The target is a VOC domain-containing protein from Microbacteriaceae.

Target sequence: MKPTYIYLPTDDLARSSRYYRETLGLEEAWREGDDTVAFAVPGGGLQLMLSTAPGAQGVMYLVPSVQQFLDSRHAITVVSPPEAIPGGVVVGLEDVSGNAFYVFDQVDPEAPAGS

Starting nanobody (VHH) binder, numbered sequentially along the chain: QVQLQESGGGLVQAGGSLRLSCAASGTIDDLSVVGWYRQAPGKEREFVATIISDDFPFYADSVKGRFTISRDNAKNTVYLQMNSLKPEDTAVYYCAVRIPYLSYDVYWGQGTQVTVSS

Computed backbone of the complex, before any changes:
């Protein structure tokens, strides 16, 4: 599994984007509609994903298949069921201490976001 | 806009090897996911392999241990080394590029035919 994004929920995308761009001096990497902005992090490797979609803050890990990941492991707590995202599926998880994290795949490059 | 061109397909006997290349005509972002997909006649397109950077390849179970994906950022090219080929690997192979999670930014190549004879 590869850490790809850190999910950072926000009620006000414009204000949060200004903070990361102007106060922290990070470079904007991409935008998706009116609800999501990604920022590059010094040192590379992963990006910050600011989004108005609900959910806890957490690392998003890219895996070969969400289904395969869940099928091959025991004692995983699912807190948000698998949902369609662009290019694949994401699932919300929780560790034994209650920390949220996400696992997602990109198996279907033309898959639309969920309805 | 990125244009992708696959090459390296052809006819090979079972047990043989082929190396596919996917050359991009535009800049591919370091975070971009580049993947190989295949479609046999009468079947749905299926996932074969993806790579994000040159360190994190992902494979379908059906090809794991036989196929190797690699990426040369200096040449803006992605490769698929296919070993121990089987007749079941016969398909048109496509490369695609996307940024993870971003909708509307998927680019496909035109495909290259791979035929594995018994």
């Amino acid at each position: 599994m590869k850490p790809t994004y850190i999910y950072l929920p926000t009620d006000d995308l414009a204000r949060s984007s200004r903070y990361y761009r102007e106060t922290l001096g990070l470079e904007e990497a991409w935008r998706e509609g009116d609800d999501t902005v990604a920022f590059a992090v010094p040192g590379g490797g992963l990006q910050l994903m600011l989004s108005t979609a609900p959910g806890a803050q957490g690392v998003m890990y890219l895996v070969p298949s969400v289904q395969q990941f869940l099928d091959s492991r025991h004692a995983i707590t699912v807190v948000s069921p698998p949902e369609a995202i662009p290019g694949g599926v994401v699932v919300g998880l929780e560790d034994v201490s209650g920390n949220a994290f996400y696992v997602f795949d990109q198996v279907d490059p033309e898959a639309p976001a969920g309805s | 806009q990125v244009q992708l061109q696959e090459s390296g397909g052809g006819l090979v006997q079972a047990g043989g090897s082929l190396r596919l290349s996917c050359a991009a005509s535009g800049t591919i972002d370091d975070l971009s996911v580049v993947g190989w997909y295949r479609q046999a006649p009468g079947k749905e397109r299926e996932f074969v392999a993806t790579i994000i950077s040159d360190d994190f390849p992902f494979y379908a179970d059906s090809v794991k241990g036989r196929f190797t994906i690699s990426r040369d950022n200096a040449k803006n090219t992605v490769y698929l080394q296919m070993n121990s080929l089987k007749p079941e690997d016969t398909a048109v192979y496509y490369c695609a590029v996307r940024i993870p999670y971003l909708s509307y930014d998927v680019y496909w190549g035109q495909g290259t035919q791979v035929t594995v004879s018994s």

All structures and outcomes described here are computed predictions, and none has been measured.

The first mutant of the binder is Phe58Ile/Ile99Thr/Tyr101His. In CDR2, Phe58 rests against target Leu62, Val63 and Pro64. In CDR3, Ile99 meets target Trp30, while Tyr101 contacts target Met49, Met60, Ile85 and Pro86 and hydrogen-bonds through its backbone to target Gln106. Judged against the running best, here the starting design, the mutant confers diminished predicted binding and is dropped. It cannot be placed reliably on the target. Loss of hydrophobic surface may contribute, but no single change can be blamed.

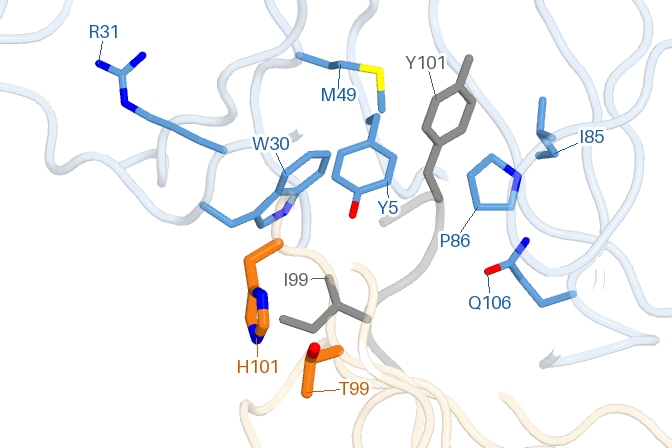
Tyr101His and Ile99Thr, with old side chains in gray, new ones in orange and target residues, including Trp30, Met49 and Ile85, in blue. Each close-up shows one of several predicted models, with close polar atoms joined by dashes; a bond that most other predictions lack is treated as absent in the text.

Ile52Leu alters a CDR2 residue that lies against target Lys2 and Leu62. As modeled, it appears to impair binding, so Ile52 stays. The mutant's position is uncertain. Because the two side chains are equal in size, the location of the branch may matter.

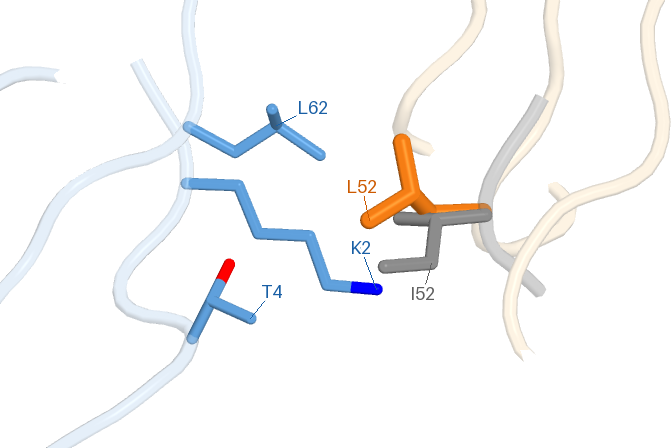
Ile52Leu beside target Lys2, Thr4 and Leu62.

Leu102Ser replaces a CDR3 side chain that touches target Trp30. The predicted binding verdict is neutral, and Leu102 is retained. No dependable pose emerges, but the tolerance of serine suggests that leucine's contact contributes little in this arrangement of the loop.

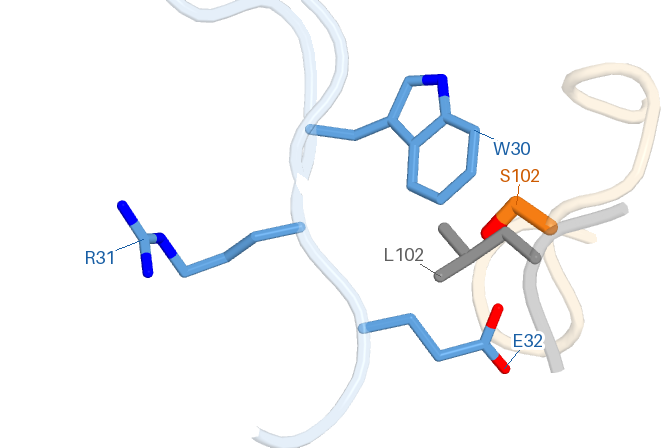
Leu102Ser near target Trp30, Arg31 and Glu32.

Ser103Asp changes a CDR3 residue that touches target Pro86 and hydrogen-bonds to target Glu32 through both backbone and side chain. Following this change, the binder is expected to bind less tightly, and serine stays. The new contacts are unresolved, although repulsion between the aspartate and target Glu32 is a plausible cause.

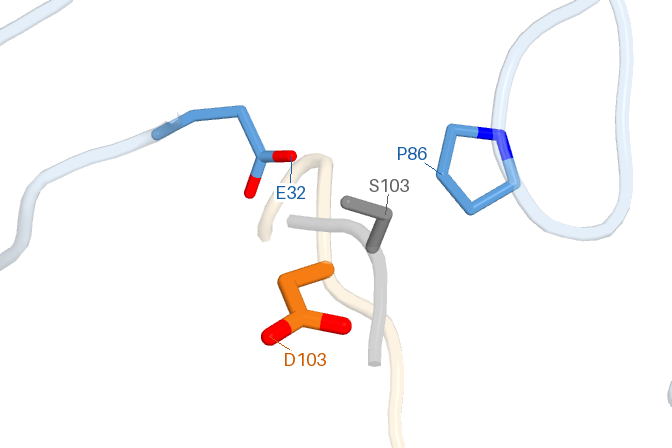
Ser103Asp with target Glu32 and Pro86.

Ile52Leu/Ser53Tyr/Ala96Ser spans CDR2 and CDR3. Binder Ile52 contacts target Lys2 and Leu62, whereas binder Ser53 only grazes that lysine and Ala96 has no steady partner. Judged against the running best, the combination confers diminished predicted binding and is discarded. Its placement is unreliable. Ile52Leu is unfavorable alone and could account for the result, leaving the other effects unknown.

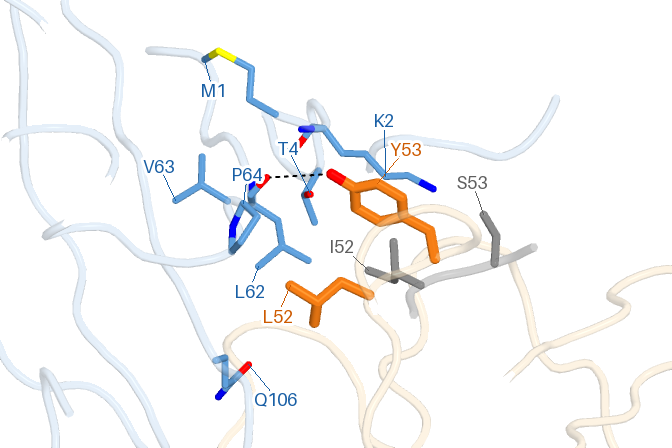
Ile52Leu and Ser53Tyr near target Lys2, Thr4 and Leu62.

Tyr101Ser removes the ring that lies on target Met49, Met60, Ile85 and Pro86. In the model it appears to impair binding, and it is not kept. No clear pose is available. A small, polar serine probably neither covers this hydrophobic patch nor helps hold the loop in shape.

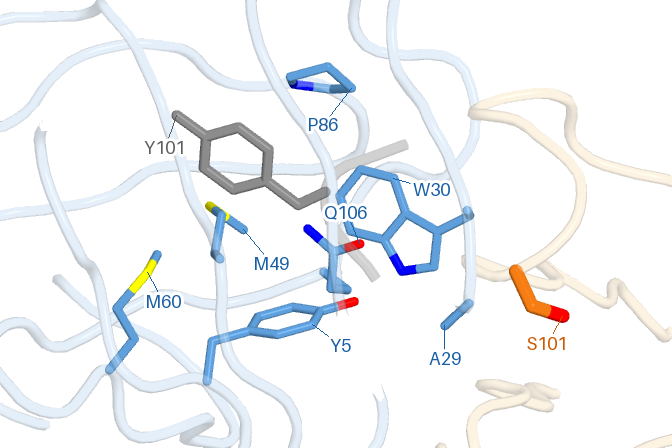
Tyr101Ser among target Trp30, Met49, Met60 and Pro86.

Ser103Tyr puts an aromatic ring in place of the serine that bonds to target Glu32 and touches target Pro86. The computed verdict is unfavorable, so the starting design remains the running best. The ring's contacts cannot be assigned, but it may be too bulky for the site.

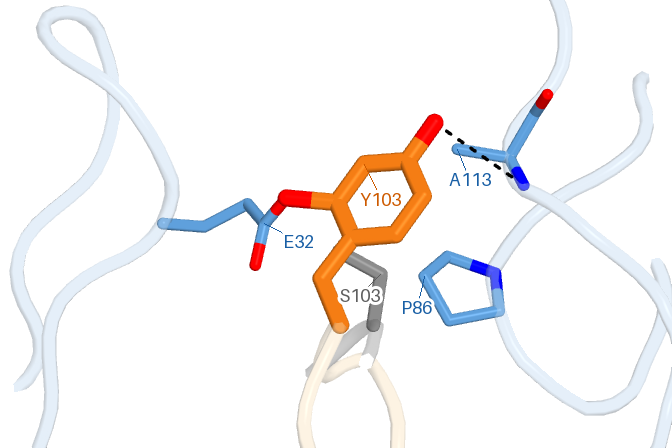
Ser103Tyr beside target Glu32, Pro86 and Ala113.

Ser53Trp/Phe56Trp/Arg98Thr changes two CDR2 neighbors of target Lys2, which Ser53 brushes and Phe56 lies against. It also replaces a CDR3 arginine that touches target Gly87 and Pro109 and hydrogen-bonds to target Gln106 and the Pro109 backbone. Following these changes, the binder is predicted to bind less tightly, and none is kept. With the pose uncertain, lost arginine bonds and crowding by the tryptophans are both possible explanations.

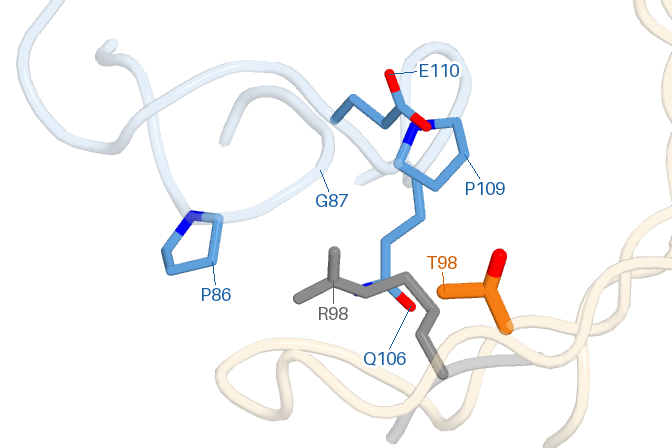
Arg98Thr near target Gly87, Gln106 and Pro109.

Leu102Gly deletes the side chain that meets target Trp30. Relative to the running best, it confers diminished predicted binding and is set aside. The model does not settle on a pose. Since serine is tolerated here, added backbone flexibility is a likelier cause than the missing leucine contact.

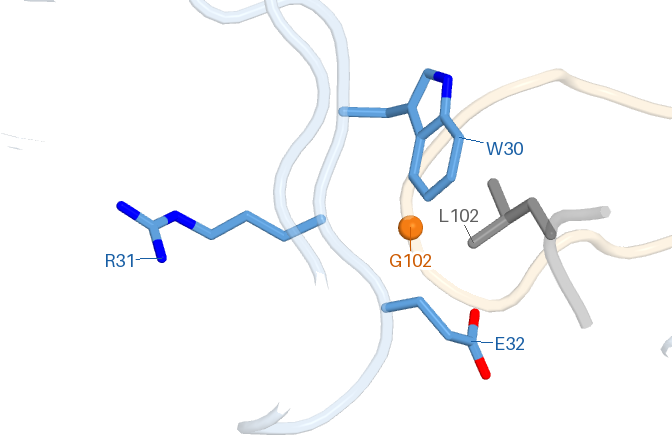
Leu102Gly with target Trp30, Arg31 and Glu32.

Tyr101Pro replaces the residue that covers target Met49, Met60, Ile85 and Pro86 and whose backbone bonds to target Gln106. As modeled, it appears to enhance binding, and this mutant becomes the running best. Binder Pro101 and Pro100 now both meet target Trp30. In CDR1, Asp29 gains a hydrogen bond to target Gln47, and Leu31 reaches target Leu46. Binder Phe47 leaves target Val107, and binder Arg98 loses its bond to target Gln106 and its packing against target Pro109. Proline restricts the backbone, so it may favor a loop shape that outweighs these losses.

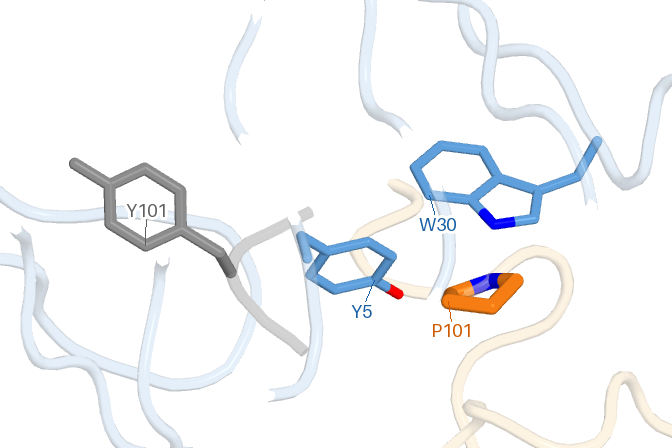
Tyr101Pro beside target Tyr5 and Trp30.

Ser103Tyr is next made on the Pro101 background, where the serine only skims target Glu32 and Pro86. The predicted verdict is strongly unfavorable, and the change is rejected. No reliable pose results. With so little serine contact to lose, the penalty more likely comes from accommodating the large ring.

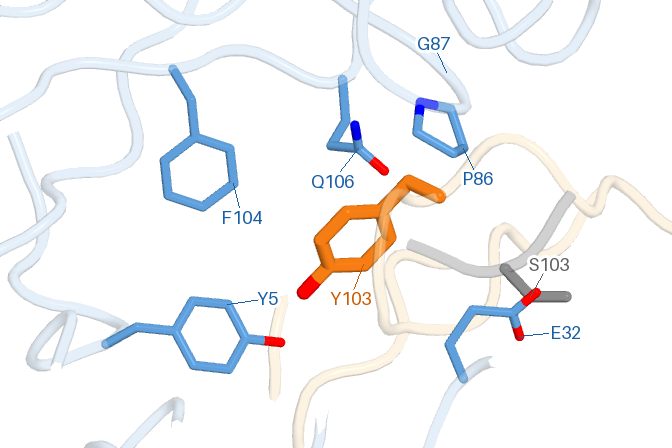
Ser103Tyr with target Glu32, Pro86, Gly87 and Gln106.

Phe58Tyr/Pro100Gly/Leu102Phe alters both CDR2 and CDR3. In the running best, Phe58 lies on target Leu62, Val63 and Pro64, Pro100 on target Trp30, and Leu102 on target Tyr5 and Gln106. Following these changes, the binder is expected to bind more tightly, and all three are carried forward.

The pose shifts. Binder Phe102 sits among target Tyr5, Trp30, Met49, Met60, Ile85, Val90 and Phe104, taking over much of the patch once covered by binder Tyr101. Binder Tyr58 contacts target Gln106 and Val107 and hydrogen-bonds to the backbone of the former, while Gly100 scarcely reaches the target. Binder Asp30 gains a salt bridge to target Lys2. In the framework, Tyr37 moves from target Pro109 to Pro112, and Phe47 meets target Pro109. Binder Leu31 and Val33 lose contact with target Leu46 and Gln106, respectively. Burying a phenyl ring among aromatic and methionine side chains is a plausible benefit, perhaps eased by the glycine, but no change is tested alone.

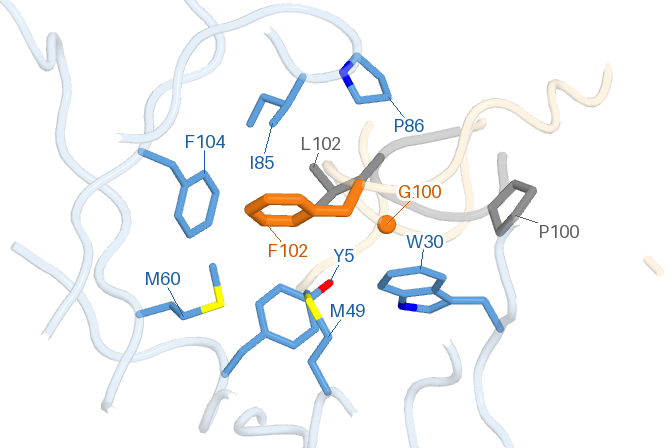
Leu102Phe and Pro100Gly among target Tyr5, Trp30, Met49, Met60, Ile85 and Phe104.

Tyr58Thr shortens the residue that touches target Gln106 and Val107 and bonds to the Gln106 backbone. Judged against the running best, it confers essentially no change in predicted binding, and Tyr58 stays. Threonine keeps the hydrogen bond and contacts target Val107 and Pro109, while binder Ile52 reaches target Gln106. A smaller hydroxyl-bearing side chain thus seems able to stand in for tyrosine.

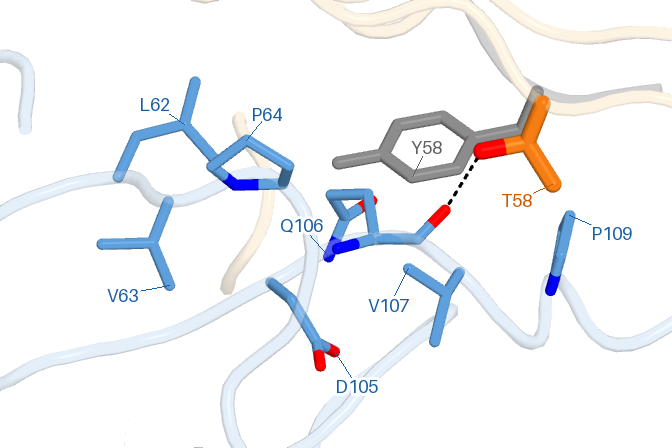
Tyr58Thr near target Gln106, Val107 and Pro109.

Ser103Leu changes a serine that, in the current pose, rests against target Trp30. As modeled, it appears to enhance binding, and it joins the running best. Leucine contacts target Trp30 and Glu32, and binder Val33 regains target Gln106. Binder Phe102 loses target Val90, and the backbone of binder Tyr104 no longer bonds to target Glu32. A medium-sized aliphatic side chain probably covers the tryptophan better than serine does, without the rigid bulk of a ring.

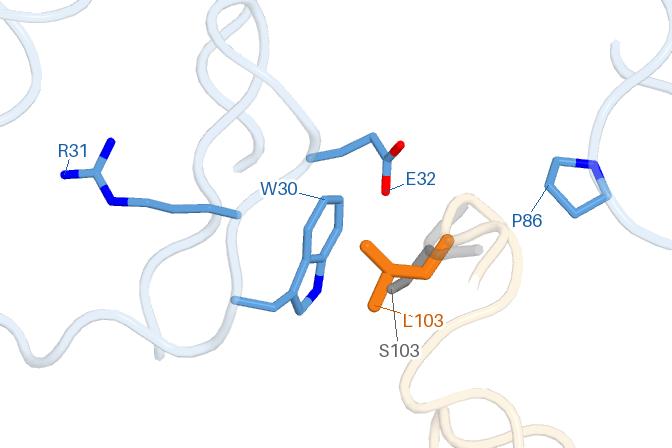
Ser103Leu beside target Trp30, Glu32 and Pro86.

Tyr104Ser removes a CDR3 ring that leans on target Glu32 and Pro86. The computed verdict is neutral, and Tyr104 is retained. Serine hydrogen-bonds to target Glu32, while binder Leu103 loses contact with that glutamate and binder Thr50 with target Pro109. The new polar bond may roughly offset the lost packing.

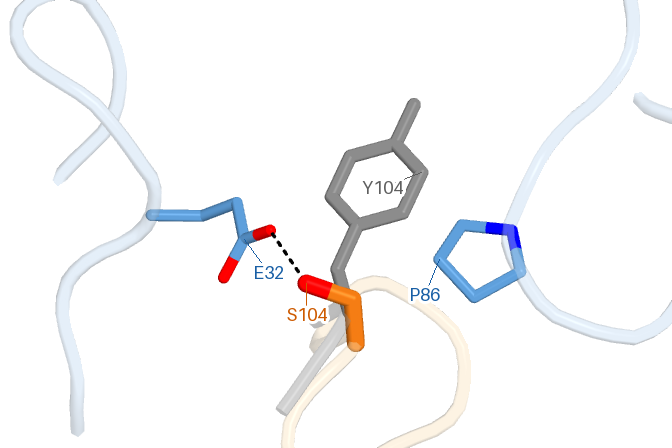
Tyr104Ser with target Glu32 and Pro86.

Asp29Asn neutralizes the CDR1 residue that hydrogen-bonds to target Gln47. Following this change, the binder is predicted to bind less tightly, so Asp29 stays. Asparagine makes only marginal contact with the glutamine, and binder Tyr58 exchanges a hydrogen bond to the backbone of target Pro64 for one to target Val63. The charged carboxylate is probably the better acceptor for the glutamine amide.

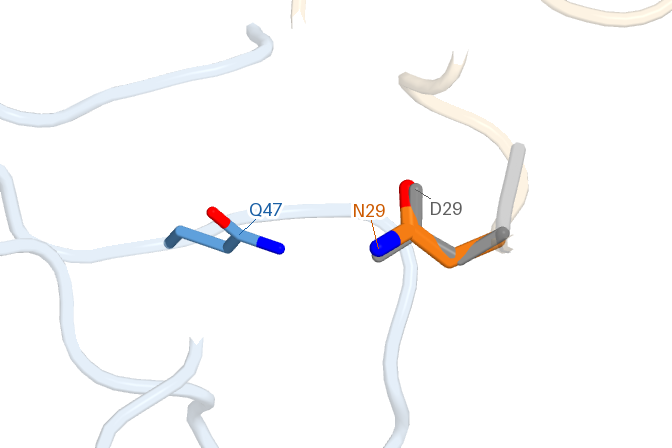
Asp29Asn beside target Gln47.

Leu103Trp enlarges the side chain that contacts target Trp30 and Glu32. Judged against the running best, it confers greatly diminished predicted binding and is discarded. The new tryptophan still meets target Trp30 but no longer target Glu32, to which binder Tyr104 regains a backbone hydrogen bond. These modest differences do not explain so large a drop, though the tyrosine mutants also suggest that large rings fit poorly here.

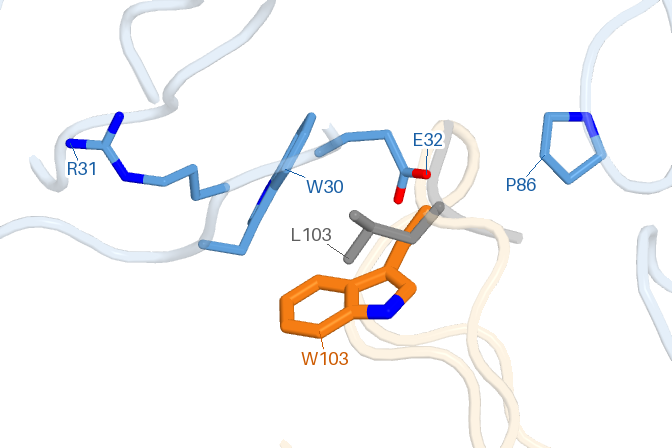
Leu103Trp near target Trp30, Glu32 and Pro86.

The best design overall carries Phe58Tyr/Pro100Gly/Tyr101Pro/Leu102Phe/Ser103Leu. It is predicted to bind far better than the starting design, and its interface is modeled with moderate confidence.

Final sequence: QVQLQESGGGLVQAGGSLRLSCAASGTIDDLSVVGWYRQAPGKEREFVATIISDDFPYYADSVKGRFTISRDNAKNTVYLQMNSLKPEDTAVYYCAVRIGPFLYDVYWGQGTQVTVSS

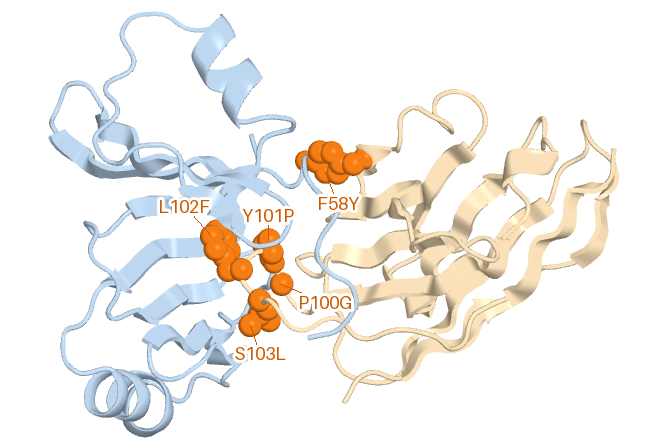
The whole final complex, with the target in pale blue, the binder in pale orange and side chains that differ from the start as orange spheres.

Against this target, the predictions favor a CDR3 with proline at 101, a medium-sized aliphatic residue at 103 against target Trp30, and phenylalanine at 102 in the hydrophobic patch of target Tyr5, Trp30, Met49, Met60, Ile85 and Phe104. Support for binder Phe102 comes only in combination with Gly100 and Tyr58.

Around this core, they favor aspartate at binder position 29 to pair with target Gln47. Tyrosine and threonine serve about equally at position 58, where both bond to the target backbone, as do tyrosine and serine at 104. In the final model, binder Asp30, Ser53 and Phe56 surround target Lys2, binder Arg98 bonds to target Gln106 and the Pro86 backbone, and framework Tyr37 and Phe47 engage target Pro109, although none of these binder residues is tested alone.

The predictions argue most strongly against tyrosine or tryptophan at binder position 103, and also against asparagine at 29. On the starting background they further disfavor aspartate at 103 near target Glu32, serine at 101, glycine at 102, and leucine in place of binder Ile52.